# Editing an antibody Fv against a Deinococcus sonorensis response regulator

Target, a response regulator from Deinococcus sonorensis: MLSAPDLLLVEDNNATGTLILSALSYVTPAPRCQIVPSGEAALSVLSAAEGPAQWPRLIVLDLILPGMSGFSLLRHLSDHPQLCRIPVVVLSVSHAEDDILASYKGYASSYLVKPHTFDDWVHMFQALLDFWLRTATLVPRRL

Starting Fv, numbered sequentially along each chain (H: marks heavy-chain residues, L: light-chain residues, and target residues have no prefix): VH: QVQLQESGPGLVAPSQSLSITCTVSGFSLSDNSVNWVRQPPGKGLEWLGMIDDFGSTTYNSALKSRLSISKDNSKSQVFLKMNSLHTDDTARYYCARNDKSSMAYWGQGTTVTVSS VL: DIVLTQSPASLSASVGETVTITCRASGNVFILVAWYQQKQGKSPQLLVYYQTYLRDGVPSRFSGSGSGTQYSLKINSLQPDDFGSYYCQHDFEDIWTFGGGTKLEIK

Folding the sequences together gives this model.
């Protein structure tokens, strides 16, 4: 039986997924990461979990996904009576003000623009995970 | 208090167009999405389309060529237009606010009869 | 578009009985399912959303369950007020679809 991941990453691009996993291997402590390629796959993983103890501590999602858009996924997560407990961080190539606004209106916990260098990816994830997995007080999974 | 109220023509001739107005109160159309749903006499519910808080629309694929949904946020109104009416379009027409992948708030509906 | 097939189309039951209505989707709808009750001449009333959560004020004798393509509404200990029509609905990919309905009549 697999233990719950620290991080659920919703990312359809295989090369980007590989890059992120490599960057996460340089983060201390390294998180348990699960990657899913679509919003549908994310909902399948989350709906199959038998309760909060099996949910990820943090969700990172791309706005541009095949099928279900990242905005639609964000809305479903924030509207769900229990999945709304999980912080959702948007990670996108877009600098568009409308995308940023729509994400925060959808209750994204933060909006990050994909960096350009491998070192910036490591730095960004170290900061992100230091805050959400070590500093922030999350809703206890036992509830 | 969240409320929706439909206003329509009552009786319309075949081949003409239908226009229905949904007037809302207790919430903002700039922050909420609205569905249109109809129910022919003695039949089930049929979704027609929706308009989201940004003004984007999605339609029932079978009816898409005949439907247009728009809104005026400042007037708190959502508009349904349906062209090329048939007698089968006779129904009670509802607007409802979308929330949590569901519709908790419905108007009372307005009956439209398509008859010569 | 994902079609919802609801069964049975009609059902007769007595006060105090337990009934189950099913809703089968032609593809996965990922728990994005709601259930409605409609009394004759009235607007639909939301009972259940996100497959299992009761709207505030809905009695606990109602329960929703299911996953993937199979969803159910169960009504324990039927009361006189429970007779009417029931509909399932999904909104997967911003396409909203209703099941064909189940008419629940007193026996």
């Amino acid at each position: 039986m697999l233990s719950a991941p620290d991080l659920l990453l919703v990312e359809d691009n295989n090369a980007t997924g590989t890059l992120i996993l490599s960057a996460l291997s340089y983060v201390t402590p390294a998180p348990r990461c699960q990657i899913v390629p679509s919003g549908e796959a994310a909902l399948s993983v989350l709906s199959a979990a038998e309760g909060p103890a099996q949910w990820p501590r943090l969700i990172v999602l791309d706005l541009i996904l095949p099928g279900m858009s990242g905005f639609s996924l964000l809305r479903h997560l924030s509207d769900h009576p229990q999945l709304c407990r999980i912080p959702v961080v948007v990670l996108s190539v877009s600098h568009a003000e409308d995308d940023i606004l729509a994400s925060y209106k959808g209750y994204a916990s933060s909006y990050l623009v994909k960096p350009h260098t491998f070192d910036d990816w490591v730095h960004m994830f170290q900061a992100l995970l230091d805050f959400w997995l070590r500093t922030a007080t999350l809703v206890p999974r036992r509830l | 208090q969240v409320q929706l109220q439909e206003s329509g023509p009552g009786l319309v001739a075949p081949s003409q167009s239908l226009s229905i107005t949904c007037t809302v109160s207790g919430f903002s159309l700039s922050d909420n999405s609205v569905n249109w749903v109809r129910q022919p006499p003695g039949k089930g519910l049929e979704w027609l389309g929706m308009i989201d808080d940004f003004g984007s629309t999605t339609y029932n694929s079978a009816l898409k060529s005949r439907l247009s949904i728009s809104k005026d946020n400042s007037k708190s109104q959502v508009f349904l237009k349906m062209n090329s009416l048939h007698t089968d379009d006779t129904a009670r027409y509802y607007c409802a606010r979308n929330d949590k992948s569901s519709m908790a708030y419905w108007g009372q509906g307005t009956t439209v009869t398509v008859s010569s | 578009d994902i079609v919802l097939t609801q069964s049975p189309a009609s059902l007769s039951a007595s006060v105090g009985e337990t009934v189950t209505i099913t809703c089968r989707a032609s593809g996965n709808v990922f728990i994005l399912v709601a259930w409605y009750q409609q009394k004759q001449g009235k607007s639909p009333q939301l009972l259940v959303y996100y497959q299992t959560y009761l709207r505030d004020g809905v009695p606990s004798r109602f329960s929703g369950s299911g996953s993937g393509t199979q969803y159910s509404l169960k009504i324990n200990s039927l009361q006189p007020d429970d007779f009417g029509s029931y509909y399932c609905q999904h909104d997967f990919e911003d396409i909203w679809t209703f099941g064909g309905g189940t008419k629940l009549e007193i026996k």

All structures and binding outcomes here are model predictions rather than measurements.

## The light-chain loops and CDR-H3

Trial 1 makes L:F30L in CDR-L1, where L:Phe30 rests against Glu40, Leu43 and Ser44. Our model estimates that the edit diminishes binding. The variant cannot be placed reliably, but leucine may cover this helical patch less well than a broad ring.

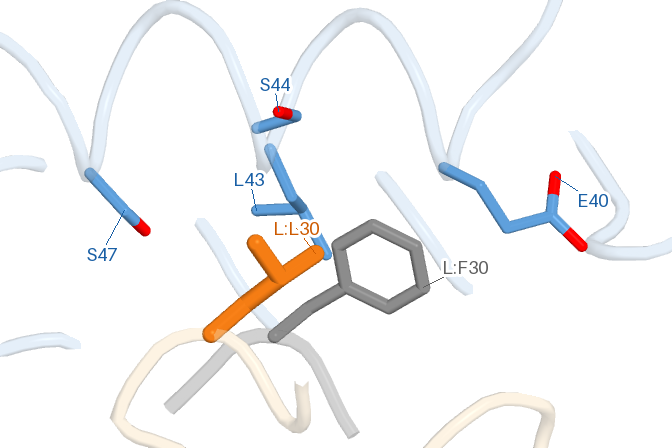
L:F30L near Glu40, Leu43, Ser44 and Ser47, with the old side chain gray, the new one orange and target residues blue. Throughout, dashed lines are the polar contacts of just the one model drawn; the description keeps to bonds found in a majority of the models.

Trial 2 combines H:S101M, L:Y50F, L:Y53E and L:D94N. H:Ser101 and L:Tyr50 hydrogen-bond to His76, both tyrosines lie against His80 and Pro81, and L:Asp94 forms a salt bridge with Arg75. The variant is predicted to bind far less strongly than the running best, still the starting design. Its pose is uncertain, and losing hydroxyls, a ring and a charge together leaves no single culprit.

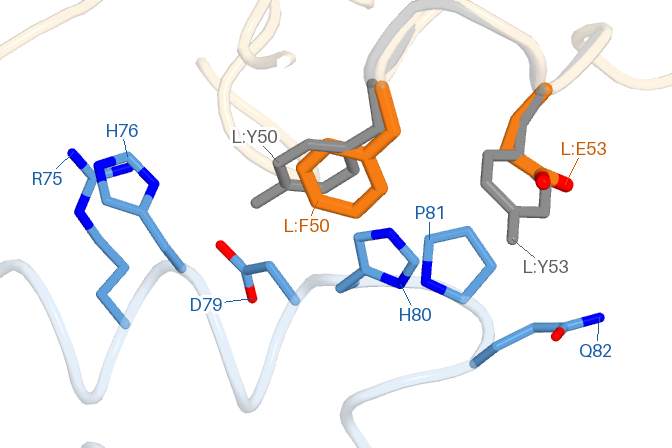
L:Y50F and L:Y53E overlaid on the earlier pose, near Arg75, His76 and Asp79 through Gln82.

## CDR-H1 and its surroundings

Trial 3 makes H:S33L, at a CDR-H1 position with no stable target contact. As I read the prediction, this is a gain for binding, and the variant becomes the running best. The leucine makes no stable contact either. Elsewhere, L:Leu32 reaches Leu43, while L:Tyr50 leaves Pro81, settles against His76 and shifts its hydrogen bond from that residue's backbone to its side chain. The benefit may be indirect, through how the loops sit.

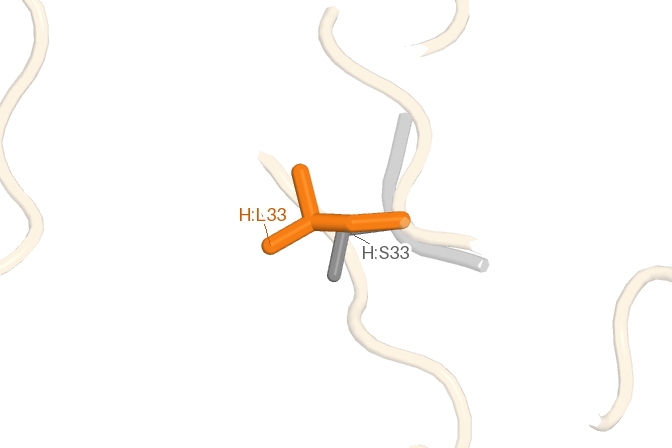
H:S33L, with no target residue close enough to be drawn.

## The loops facing Arg75, His76 and Lys105

Trial 4 combines H:F54D, H:K100Y, L:D91N and L:E93D. H:Phe54 contacts Ala102 and Lys105, H:Lys100 meets Asp79, L:Asp91 grazes His76, and L:Glu93 touches Gly67 near the like-charged Glu40. Once these edits are made, the predicted interaction is severely undermined. No dependable pose emerges. Putting a charge where a ring covered Ala102 is one possible cost.

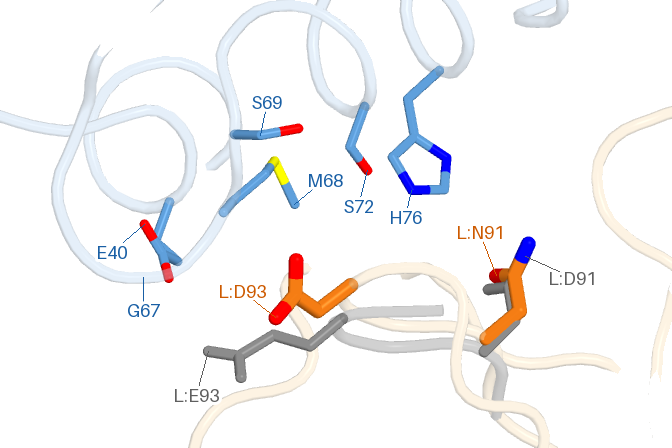
L:E93D and L:D91N near Glu40, Gly67, Met68, Ser69, Ser72 and His76.

Trial 5 combines L:V29I, L:I31F, L:D91N and L:E93D. L:Val29 has no stable contact, L:Ile31 touches Ser47, and the other two sit as before. Our model estimates that binding is essentially unchanged, so the edits are not kept. L:Phe31 reaches Leu43, His80 and Leu83, a largely nonpolar patch suited to a ring, and L:Asp93 withdraws from the target. However, L:Leu32 loses Leu43 and L:Tyr50 loses its His76 hydrogen bond, so gains and losses may cancel.

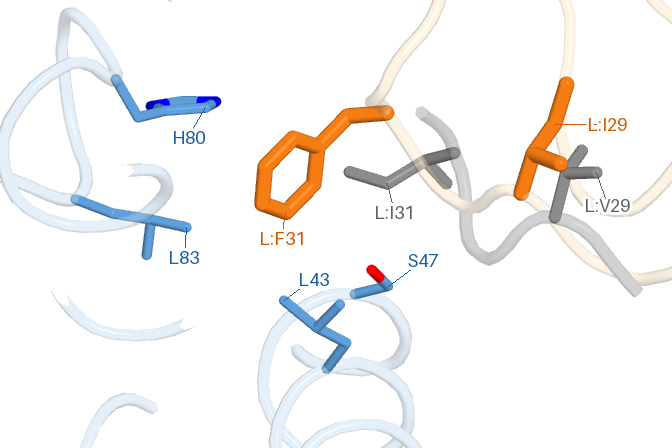
L:I31F and L:V29I with Leu43, Ser47, His80 and Leu83.

Trial 6 combines H:D53E, L:L32N, L:Y53H and L:D94Y. In the running best, H:Asp53 pairs with Lys105, L:Leu32 contacts Leu43 and His76, L:Tyr53 covers His80 through Gln82, and L:Asp94 pairs with Arg75. The variant is expected to bind about as strongly, and is set aside. H:Glu53 loses contact, L:Asn32 only brushes His76, L:His53 keeps just Pro81, and L:Tyr94 leans on Ser72 and Arg75. L:Asp91 takes over the Arg75 salt bridge and hydrogen-bonds to His76, which may compensate.

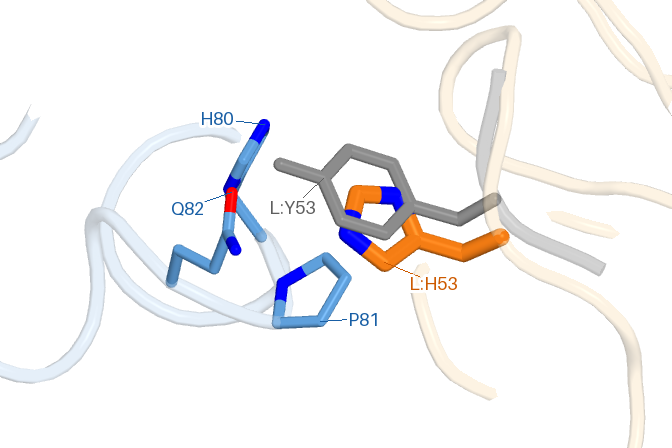
L:Y53H beside His80, Pro81 and Gln82.

Trial 7 combines H:D53E, H:F54E, H:K100D and L:F30K. The old residues meet Lys105, Ala102 with Lys105, Asp79, and Glu40 with Leu43, respectively. The way I see it, this is a large predicted loss. The pose is unresolved, but two rings give way to charges and a new acid could face Asp79, all plausible costs.

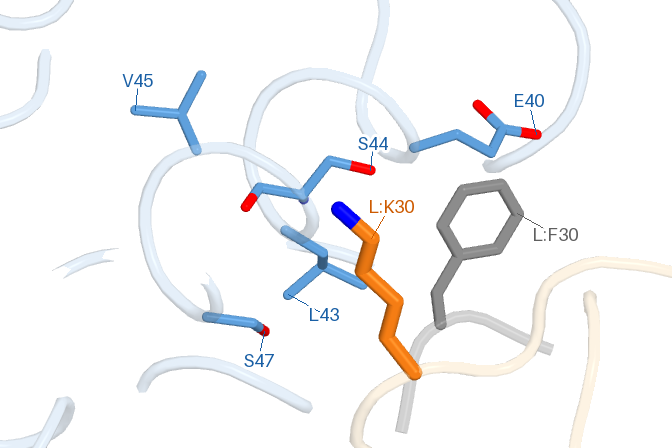
L:F30K overlaid on the earlier pose, near Glu40, Leu43, Ser44, Val45 and Ser47.

Trial 8 tests L:D91N alone, in CDR-L3, where the aspartate only grazes His76. Once it is made, the modelled interaction is weakened. Asparagine grazes His76 too, while L:Tyr53 loses Gln82 and L:Tyr50 gains a bond to the His76 backbone. These small shifts do not clearly explain the loss.

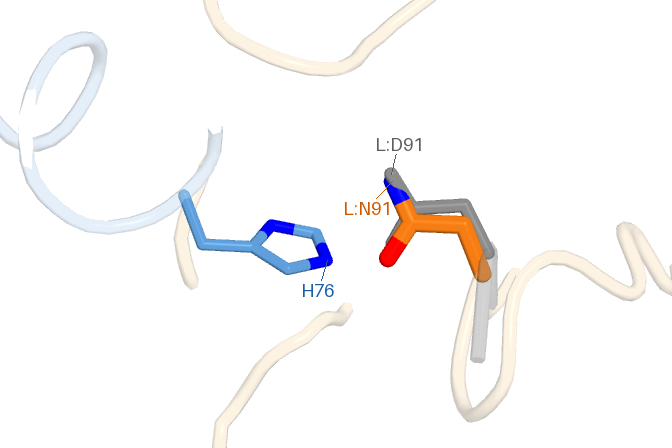
L:D91N beside His76.

## The light-chain aromatics

Trial 9 combines H:S30R, L:F30L, L:I31L and L:F92M. The H:Ser30 backbone bonds to Lys105, L:Phe30 contacts Glu40 and Leu43, L:Ile31 touches Ser47, and L:Phe92 lies against Glu40 and Met68. Our model estimates that these edits reduce binding. H:Arg30 and both leucines keep the old contacts, and L:Leu30 adds Ser44, but L:Met92 retains only Met68. Reduced aromatic coverage may be responsible, consistent with trial 1.

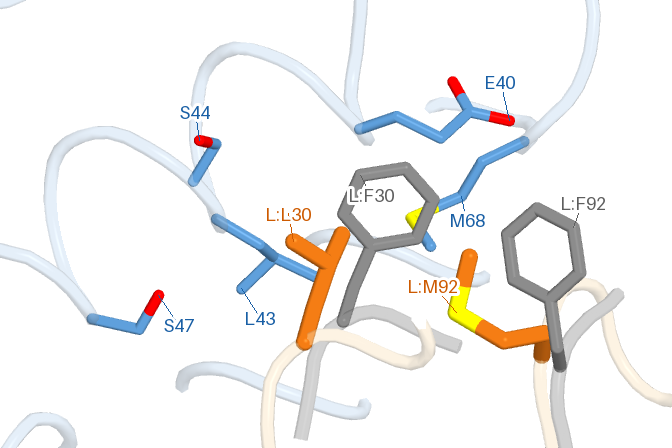
L:F30L and L:F92M with Glu40, Leu43, Ser44, Ser47 and Met68.

Trial 10 makes L:Y50P in CDR-L2. The tyrosine hydrogen-bonds to His76 and nestles against His76, Asp79 and His80. The variant is predicted to bind far more weakly than the running best, and has no trustworthy pose. Proline offers neither aromatic ring nor hydroxyl and restricts the backbone, any of which could matter.

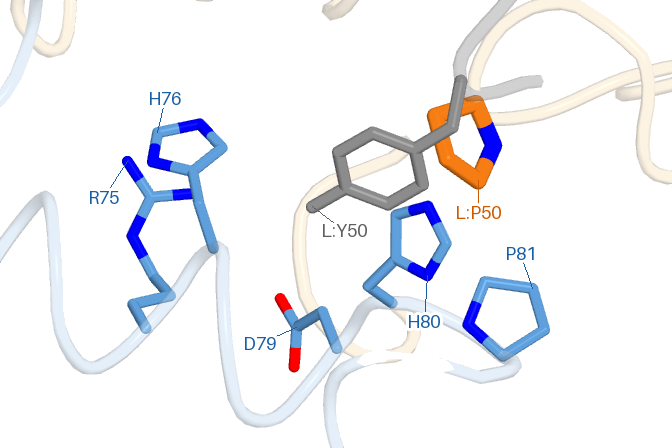
L:Y50P near Arg75, His76, Asp79, His80 and Pro81.

Trial 11 combines L:F30P, L:Y50R, L:F92H and L:D94I. These replace the rings at Leu43, His76 and Met68, along with the acid paired with Arg75. I read the prediction as a heavy loss for binding. The model cannot settle on a pose, probably because contacts are disturbed across all the light-chain loops.

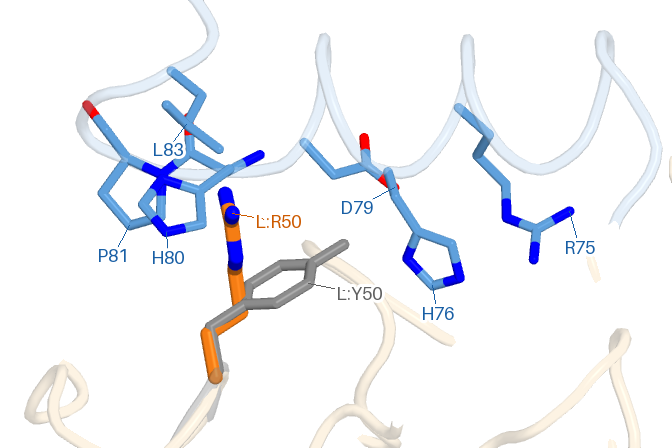
L:Y50R overlaid on the earlier pose, near Arg75, His76, Asp79, His80, Pro81 and Leu83.

## CDR-H3 and the loops around it

Trial 12 makes H:N98R, replacing a CDR-H3 asparagine with no stable target contact. With this edit, the predicted interaction is roughly preserved, and the running best stands. The arginine forms a salt bridge with Asp79 but also presses against the positively charged Arg75. Attraction and repulsion may offset each other.

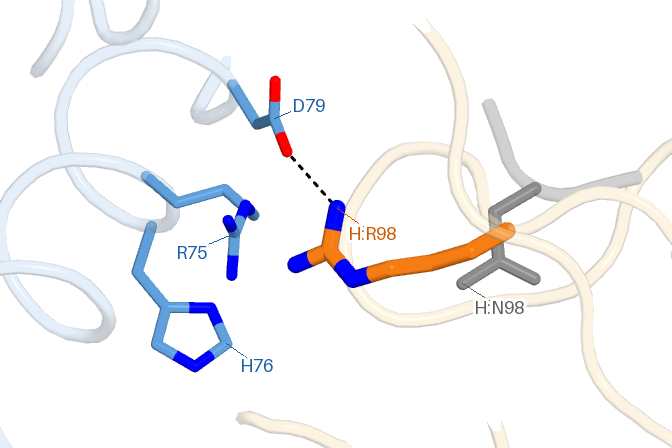
H:N98R with Arg75, His76 and Asp79.

Trial 13 combines H:D31Q, H:S101M, L:F30L and L:D91A. H:Asp31 pairs with Lys105, H:Ser101 lightly touches Arg75, His76 and Asp79, L:Phe30 contacts Glu40 and Leu43, and L:Asp91 grazes His76. Our model estimates that binding falls sharply. No reliable pose is available, but a lost salt bridge and possible crowding by methionine could compound the cost of L:F30L.

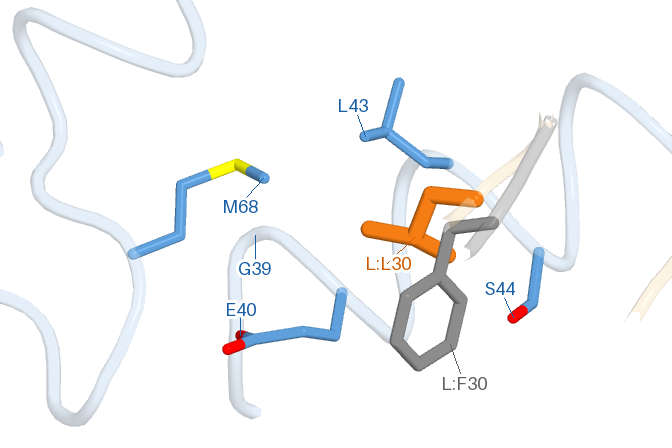
L:F30L overlaid on the earlier pose, near Gly39, Glu40, Leu43, Ser44 and Met68.

Trial 14 combines H:S30T, H:K100Y, L:D91N and L:F92L. The old residues meet Lys105, Asp79, His76, and Glu40 with Met68, respectively. The variant is computed to bind less strongly than the running best. H:Thr30 keeps the backbone bond, but H:Tyr100, L:Asn91 and L:Leu92 only skim Asp79, His76 and Met68. Thinner packing may contribute, although L:D91N alone was already unfavorable in this background.

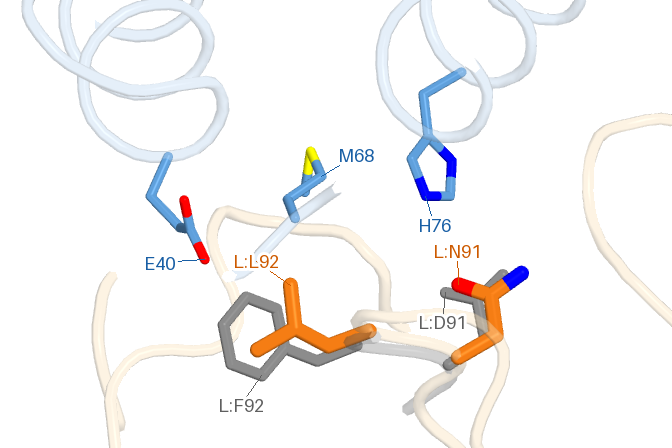
L:F92L and L:D91N with Glu40, Met68 and His76.

Trial 15 combines H:D53F, H:N98R, H:K100Y and L:I31F. H:Asp53 pairs with Lys105, H:Asn98 has no stable contact, H:Lys100 meets Asp79, and L:Ile31 touches Ser47. The way I see it, this is a predicted gain, and all four edits enter the running best.

H:Phe53 trades the salt bridge for packing against Lys105, which H:Phe54 releases. H:Arg98 again pairs with Asp79 beside Arg75. H:Tyr100 rests on Asp79 and hydrogen-bonds to it through the backbone, and L:Tyr50 also bonds to Asp79. L:Phe31 reaches Leu43, His80 and Leu83. Closer engagement of Asp79 and broader nonpolar contact may work together, but no single edit can take the credit.

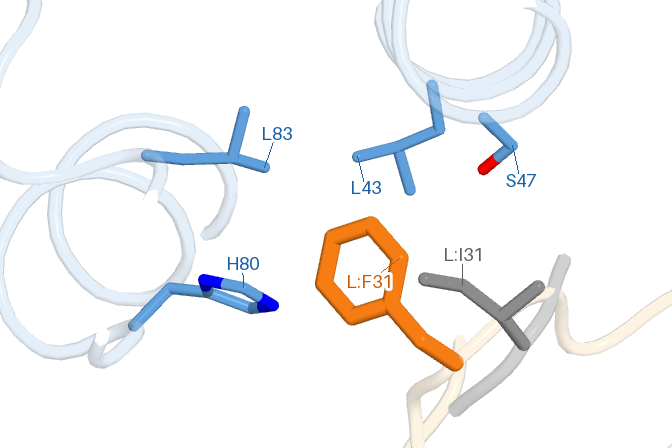
L:I31F with Leu43, Ser47, His80 and Leu83.

Trial 16 combines H:R98W, L:F30V, L:L32N and L:D94H. H:Arg98 pairs with Asp79, L:Phe30 covers Glu40, Leu43 and Ser44, L:Leu32 contacts His76, and L:Asp94 engages Ser72 and Arg75. Once these edits are made, the modelled interaction is greatly weakened. The pose is uncertain, though losing salt bridges along with nonpolar bulk is a likely reason.

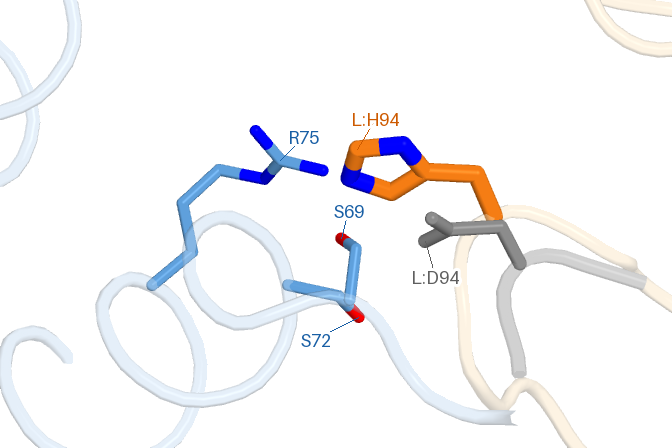
L:D94H overlaid on the earlier pose, near Ser69, Ser72 and Arg75.

Trial 17 applies L:D91N to the updated running best, where L:Asp91 still grazes His76. Our model estimates that binding hardly changes, and the edit is not kept. L:Asn91 makes a backbone hydrogen bond to His76 that was absent in trial 8. The different outcomes suggest that this edit's effect depends on its surroundings.

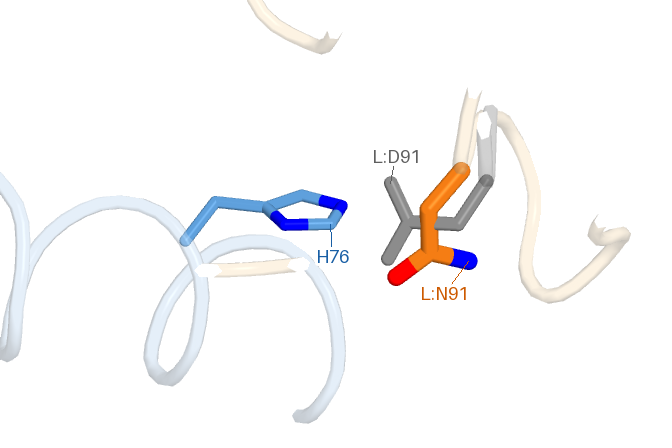
L:D91N next to His76.

## What the target wants from a binder

The overall best is the trial 15 design, carrying H:S33L, H:D53F, H:N98R, H:K100Y and L:I31F. It has a confidently modelled interface and is predicted to bind far better than the start.

Final sequence: VH: QVQLQESGPGLVAPSQSLSITCTVSGFSLSDNLVNWVRQPPGKGLEWLGMIDFFGSTTYNSALKSRLSISKDNSKSQVFLKMNSLHTDDTARYYCARRDYSSMAYWGQGTTVTVSS VL: DIVLTQSPASLSASVGETVTITCRASGNVFFLVAWYQQKQGKSPQLLVYYQTYLRDGVPSRFSGSGSGTQYSLKINSLQPDDFGSYYCQHDFEDIWTFGGGTKLEIK

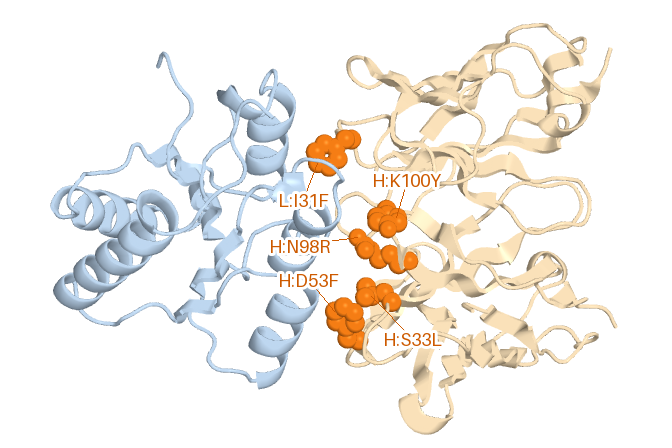
The final complex, with the target pale blue, the binder pale orange and side chains that differ from the start as orange spheres.

The predictions favor aromatic coverage from the light chain. Single edits give the clearest support to L:Phe30 against Glu40, Leu43 and Ser44, and to L:Tyr50, which packs and hydrogen-bonds around His76, Asp79 and His80. Combined edits also point to L:Phe92 at Met68 and L:Phe31 at Leu43, His80 and Leu83.

Around Arg75 and Asp79, they favor complementary charges backed by packing. L:Asp94 pairs with Arg75, though L:Asp91 appears able to substitute. H:Leu33, predicted to help on its own, ultimately contacts Arg75 too. H:Arg98 and H:Tyr100 engage Asp79, but improve the prediction only as part of a combination, while the small H:Ser101 bonds to His76. Farther along, H:Asp31 pairs with Lys105, and H:Phe53 and H:Phe54 cover Lys105, Ala102 and Asp98.

The predictions argue against shrinking L:Phe30 or putting proline in place of L:Tyr50. On weaker evidence from combined edits, they also discourage acids in place of H:Phe54, methionine in place of H:Ser101, and removing a salt bridge when no other contact can make up for it.